Target, a DUF4268 domain-containing protein from Anaerobacillus: MFDPTIYENLKVVIEGEIYDRDLCGKIAIIDRQDCVNLATMSRYYSIAFQSLDSSPLYYATLRLEADSSDLYGEILEKEDEHGCNLILFIKGPLKDITNNPAIIQQKLEQLWEDRPTIEQQISFDWSKDDNKKYYLTTRMNFDRKINEDQISDFPQIIDLLLRSLHIVEDVNGE

Starting minibinder, 63 residues: MSEREKDRRFREALRAAERFAEEAKELILELPDPERQARAFRRLDRYLSWYLRVAVRAYEEAS

The binder's two helices lie across a largely hydrophobic site. The target contributes a patch around Leu38 and Met41, a helix bearing Leu71, Tyr72, Ile75 and Leu76, the neighboring Glu77, and its N-terminal residues.

All structures and binding effects described here are computed predictions, not laboratory measurements. Each mutant swaps binder residues in the incumbent, the best design so far, and its swaps carry forward only if it takes the incumbent's place.

## Mutant 1

Q: Glu23 hydrogen-bonds to target Tyr72, and Ile28 rests against target Leu76. What do Glu23Arg and Ile28Lys do?

A: Predicted affinity decreases sharply, and no reliable complex emerges. Two positive charges probably suit this hydrophobic stretch poorly, though their effects cannot be separated.

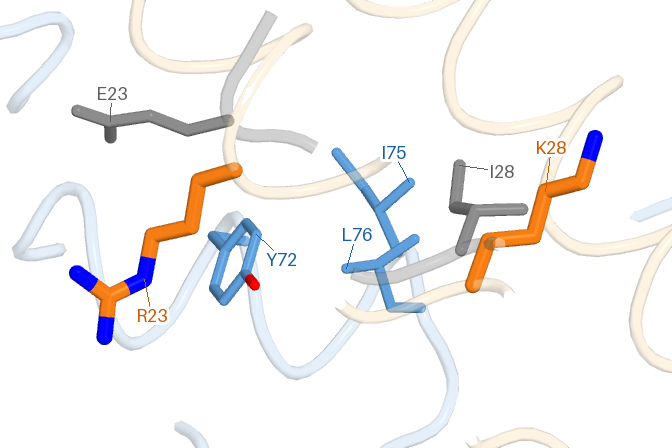
Glu23Arg and Ile28Lys, with old side chains gray, new ones orange, and target Tyr72, Ile75 and Leu76 blue. Dashes in these pictures mark polar contacts in a single prediction; some don't hold up in repeat predictions, and the text doesn't count them.

## Mutant 2

Q: Binder Arg43 touches target Ile75 and forms a salt bridge with Glu77; Val54 grazes target Leu38. How do Arg43Asp and Val54Phe fare?

A: The pair is predicted to be harmful, and the binder's placement becomes uncertain. Aspartate may repel the glutamate that arginine attracts.

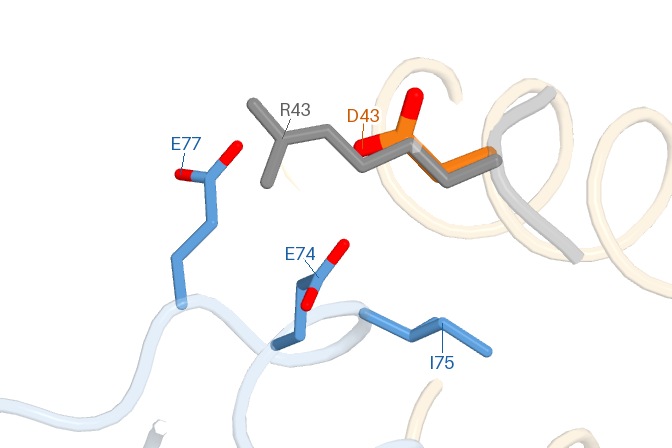
Arg43Asp beside target Glu74, Ile75 and Glu77.

## Mutant 3

Q: Leu27 leans on target Leu76, while Ala58 scarcely reaches target Leu38. What follows from Leu27Tyr and Ala58Thr?

A: A weaker binder is expected. Tyrosine may be too bulky here, but there is no trustworthy pose to check.

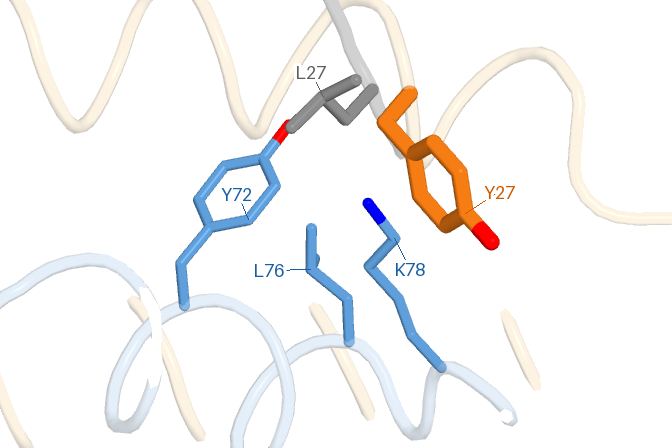
Leu27Tyr near target Tyr72, Leu76 and Lys78.

## Mutant 4

Q: Phe20 nestles among target Met41, Ser68, Leu71, Tyr72 and Ile75, and Ile28 meets target Leu76. What about Phe20Ile with Ile28Val?

A: This mutant is inferior by the score and cannot be placed confidently. Shrinking two hydrophobic side chains together plausibly loosens the packing.

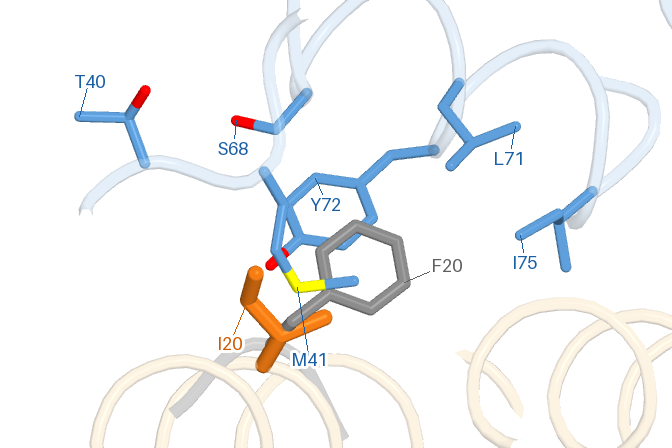
Phe20Ile among target Thr40, Met41, Ser68, Leu71, Tyr72 and Ile75.

## Mutant 5

Q: In the first helix, Ala16 touches target Ala39 and Ala24 touches target Tyr72. What happens with Ala16Met and Ala24Trp?

A: Predicted affinity decreases, leaving the pose unresolved. Alanine lets a helix approach closely, so larger side chains may hold it away.

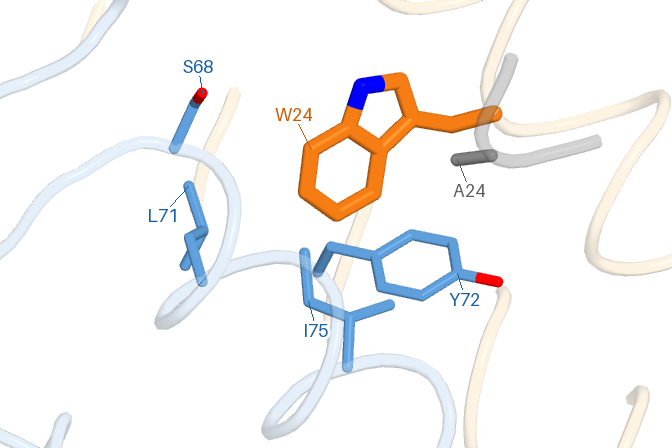
Ala24Trp facing target Ser68, Leu71, Tyr72 and Ile75.

## Mutant 6

Q: Arg46 brushes target Pro4, and Trp50 lies against the target's Phe2, Asp3 and Arg43. How do Arg46Tyr and Trp50Arg perform?

A: They are predicted to be harmful, and no dependable pose results. Losing tryptophan's broad packing surface is a likely cause, perhaps compounded by repulsion from target Arg43.

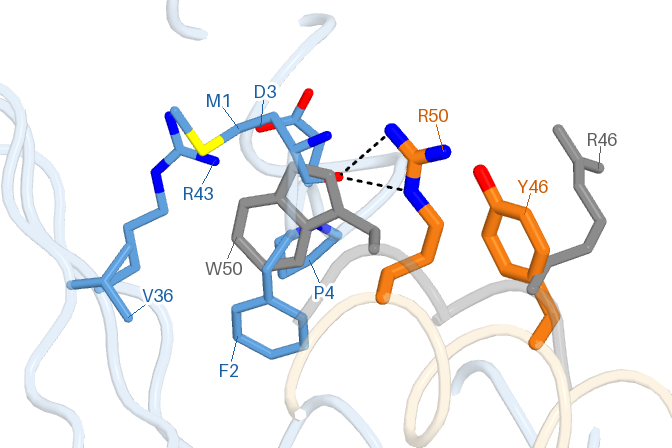
Trp50Arg and Arg46Tyr with target Met1 through Pro4, Val36 and Arg43.

## Mutant 7

Q: Tyr51 contacts target Leu38 and Met41 and hydrogen-bonds to the Leu38 backbone. What if Tyr51Leu accompanies Arg46Tyr, near target Pro4?

A: Predicted affinity is about unchanged, and the incumbent stays. Tyr46 reaches target Met1 and Phe2, Leu51 keeps only Met41, and binder Phe20, Ala24 and Leu44 each lose some packing. Gains and losses may cancel.

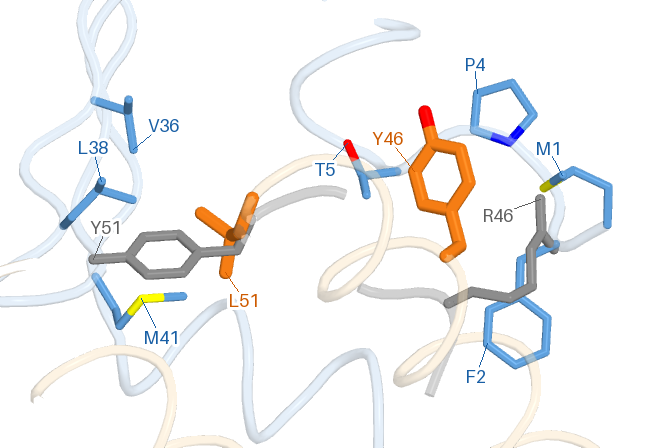
Tyr51Leu and Arg46Tyr with target residues including Met1, Phe2, Pro4, Leu38 and Met41.

## Mutant 8

Q: Ala16 sits against target Ala39, and binder Arg43 engages target Ile75 and Glu77. What comes of Ala16Gly and Arg43Leu?

A: The mutant is expected to be a weaker binder, and its pose is uncertain. Leucine cannot form the salt bridge and glycine tends to destabilize helices; either could be responsible.

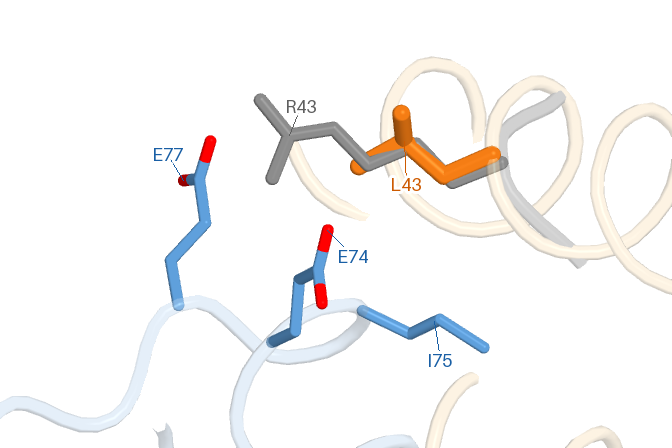
Arg43Leu beside target Glu74, Ile75 and Glu77.

## Mutant 9

Q: Phe20 spans target Met41 and the Tyr72 helix, while Ala40 abuts target Ile75. What do Phe20Gly and Ala40Gln bring?

A: Predicted affinity decreases greatly, with no convincing complex. Removing the ring probably leaves a central cavity, and glutamine may crowd Ile75.

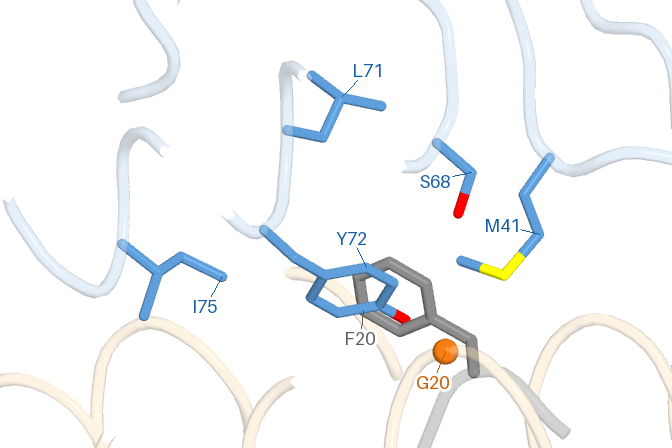
Phe20Gly among target Met41, Ser68, Leu71, Tyr72 and Ile75.

## Mutant 10

Q: Phe20 fills the middle of the site, and Tyr51 hydrogen-bonds to target Leu38. How does Phe20Ile fare with Tyr51Phe?

A: The combination is predicted to be harmless, but is not kept. Ile20 retains only target Met41 and Tyr72; Phe51 loses the hydrogen bond but contacts target Val36, Leu38 and Met41. Binder Leu48 also reaches Met41, so new packing may offset the smaller residue at 20.

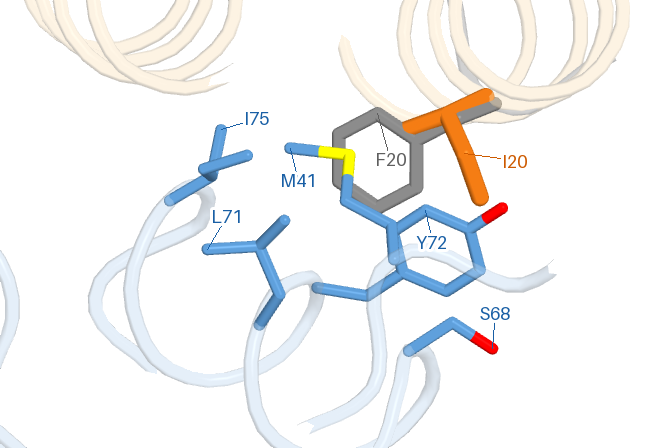
Phe20Ile with target Met41, Ser68, Leu71, Tyr72 and Ile75.

## Mutant 11

Q: Leu31, in the binder's loop, touches target Leu76, and Arg46 skims target Pro4. What results from Leu31Ile and Arg46Tyr?

A: By the score, it ties with the incumbent. Ile31 nearly loses Leu76, while Tyr46 settles against Pro4. With Tyr46 tolerated again, Trp50Arg looks the likelier culprit in mutant 6.

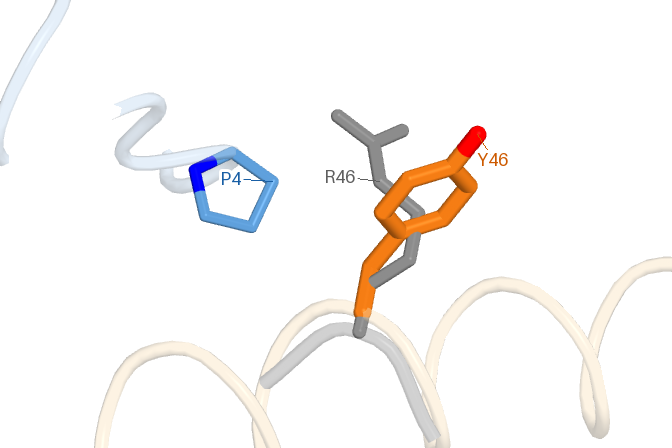
Arg46Tyr next to target Pro4.

## Mutant 12

Q: Ala16 meets target Ala39, and Tyr51 contacts target Leu38 and Met41. What is the effect of Ala16Ser with Tyr51Phe?

A: Predicted affinity increases, making this the new incumbent. Ser16 hydrogen-bonds to the backbones of target Leu38 and Ala39, while Phe51 trades its hydrogen bond for contact with target Val36. This nonpolar patch may prefer a ring without a hydroxyl, though either swap could explain the gain.

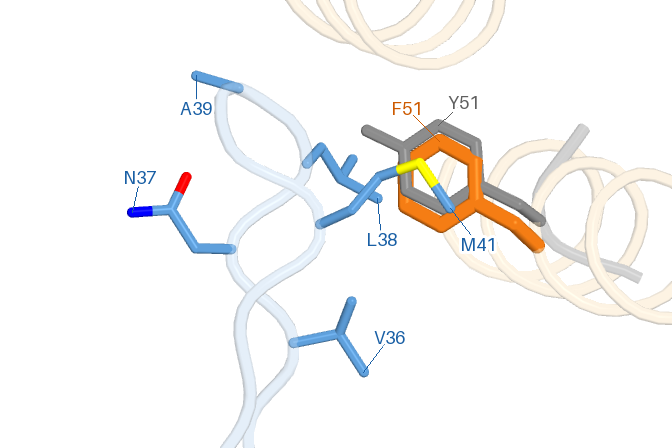
Tyr51Phe against target Val36, Asn37, Leu38, Ala39 and Met41.

## Mutant 13

Q: Neither Arg4 nor Ser49 touches the target consistently. What do Arg4Glu and Ser49Ala change?

A: Predicted affinity holds steady, presumably because both positions remain outside the interface. Phe51 loses its contact with target Val36 at no apparent cost.

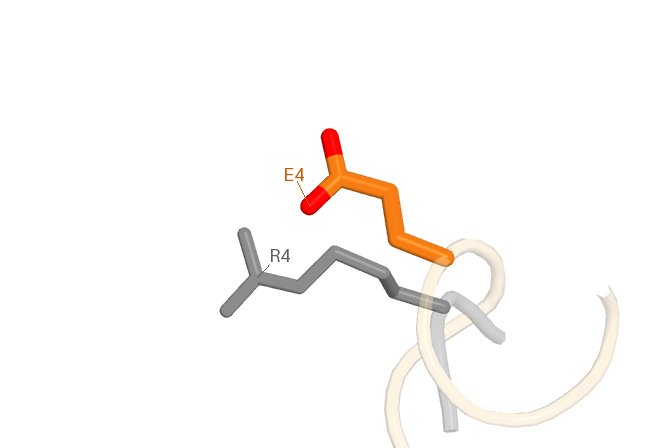
Arg4Glu, with no target residue close enough to draw.

## Mutant 14

Q: Glu12 grazes target Leu38 and Ala39; Phe51 covers target Val36, Leu38 and Met41. How do Glu12Asp and Phe51Val fare?

A: The result is inferior by the score. Asp12 makes no lasting contact, Val51 reaches only Met41, and binder Ser16 and Arg19 lose hydrogen bonds to target Leu38 and Ala39, respectively. Valine seems too short for this patch, and new polar contacts with target Asp3 apparently fail to compensate.

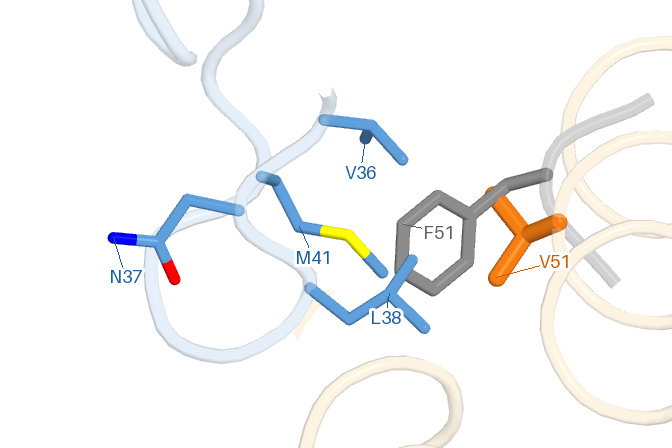
Phe51Val near target Val36, Asn37, Leu38 and Met41.

## Mutant 15

Q: Ser16 hydrogen-bonds to target Leu38 and Ala39, whereas Glu22 has no regular target partner. What about Ser16Ala and Glu22Asp?

A: These swaps are predicted to be harmless, and the incumbent keeps Ser16. Ala16 touches Ala39 without the hydrogen bonds, and Asp22 stays uninvolved. This suggests that Phe51 supplies most of the gain in mutant 12.

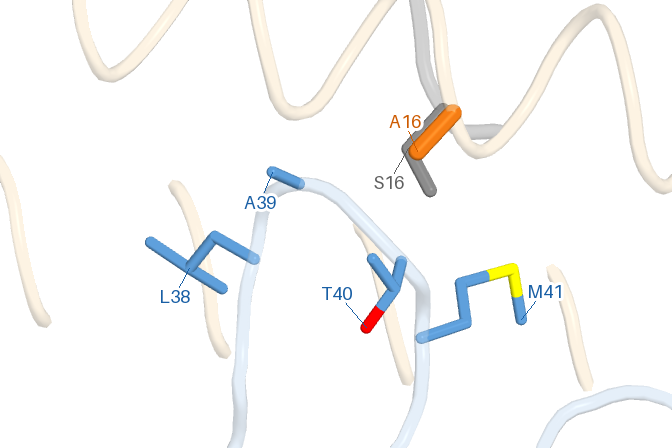
Ser16Ala beside target Leu38, Ala39, Thr40 and Met41.

## Mutant 16

Q: Ala17 only just reaches target Met41, and Glu23 hydrogen-bonds to target Tyr72. What follows from Ala17Ile and Glu23Gln?

A: A much stronger binder is expected, and it becomes the incumbent. Ile17 packs against Met41, and Gln23 rests on Tyr72 without the hydrogen bond. Ser16 also gains contact with Met41, while it and binder Arg19 lose their bonds to target Ala39. Isoleucine may fill a gap, and a neutral amide may suit the hydrophobic surroundings, but neither swap is tested alone.

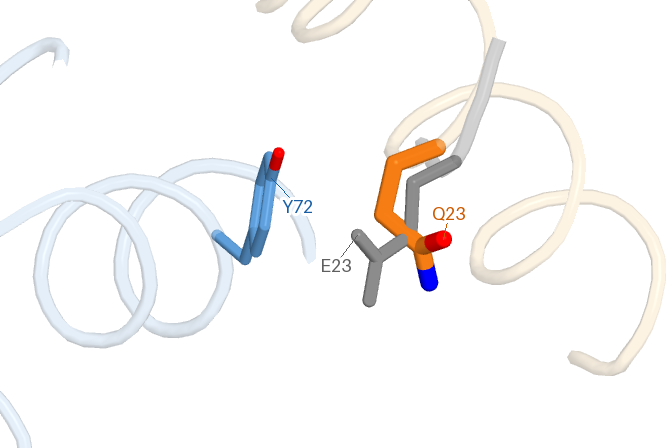
Glu23Gln next to target Tyr72.

## Mutant 17

Q: Gln23 lies on target Tyr72, and Arg36 hydrogen-bonds to the backbone of target Leu76. What do Gln23Glu and Arg36Asp do?

A: Predicted affinity decreases. Glu23 still touches Tyr72, but Asp36 has no stable contact. The lost hydrogen bond, or added negative charge facing an acidic target, could account for the drop.

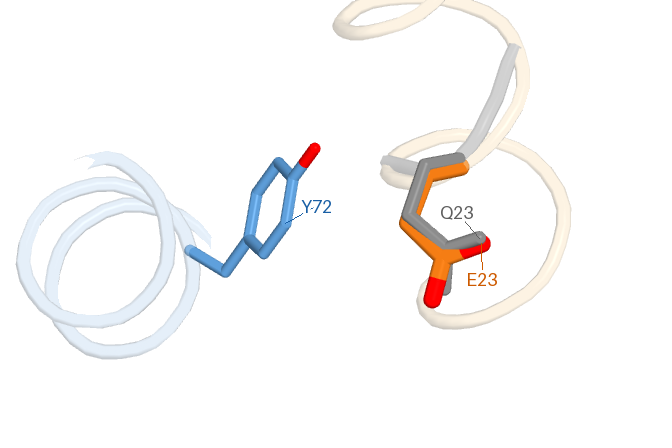
Gln23Glu next to target Tyr72.

## Mutant 18

Q: Arg36 bonds to target Leu76, and Ala40 sits against target Ile75. How do Arg36Trp and Ala40Trp perform?

A: The mutant is far inferior by the score and has no credible pose. Two large rings probably cannot fit where the second helix approaches the target so closely.

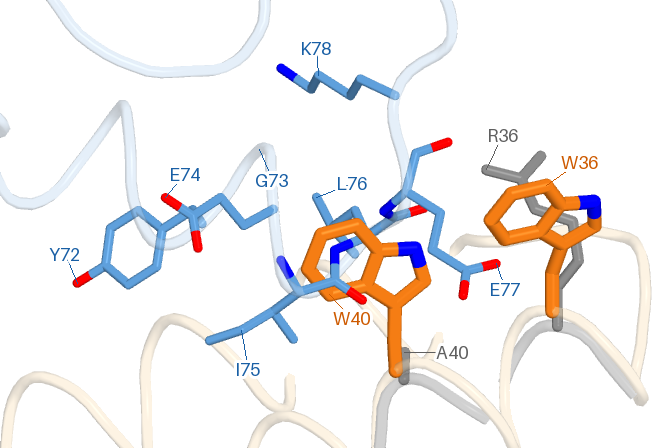
Arg36Trp and Ala40Trp, overlaid on the incumbent's pose, with target Tyr72 through Lys78.

## What the target wants

The best design is mutant 16, far superior to the start by the score and with a confidently predicted interface. It carries Ala16Ser, Ala17Ile, Glu23Gln and Tyr51Phe.

Final sequence: MSEREKDRRFREALRSIERFAEQAKELILELPDPERQARAFRRLDRYLSWFLRVAVRAYEEAS

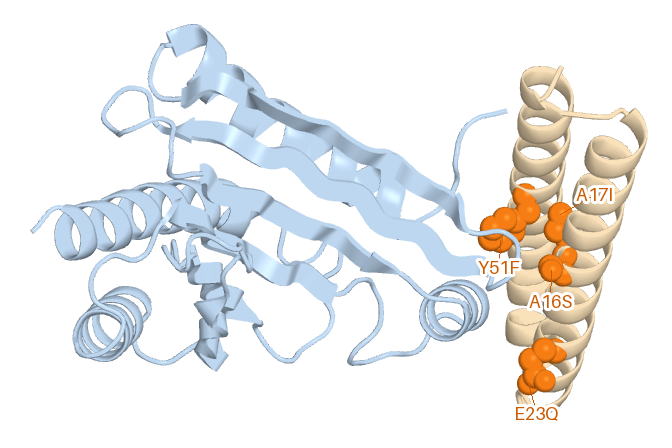
The final complex, with the target pale blue, the binder pale orange and side chains that differ from the start as orange spheres.

The predictions favor hydrophobic coverage of target Leu38 and Met41, supplied by binder Phe51 and Ile17, with Phe20 bridging to the target helix. Along that helix they favor neutral Gln23, aliphatic Leu27 and Ile28, and small residues at binder positions 24 and 40. At the edges, they favor keeping binder Arg36 and Arg43 near target Leu76 and Glu77, and Trp50 against the target's N-terminus. Binder position 16 accepts alanine or serine.

Because the swaps come in pairs, these individual preferences remain inferences. The predictions argue against bulk at the close-packed alanines, acids in place of the interface arginines, positive charge at binder positions 28 and 50, and drastic shrinking of Phe20 or Phe51.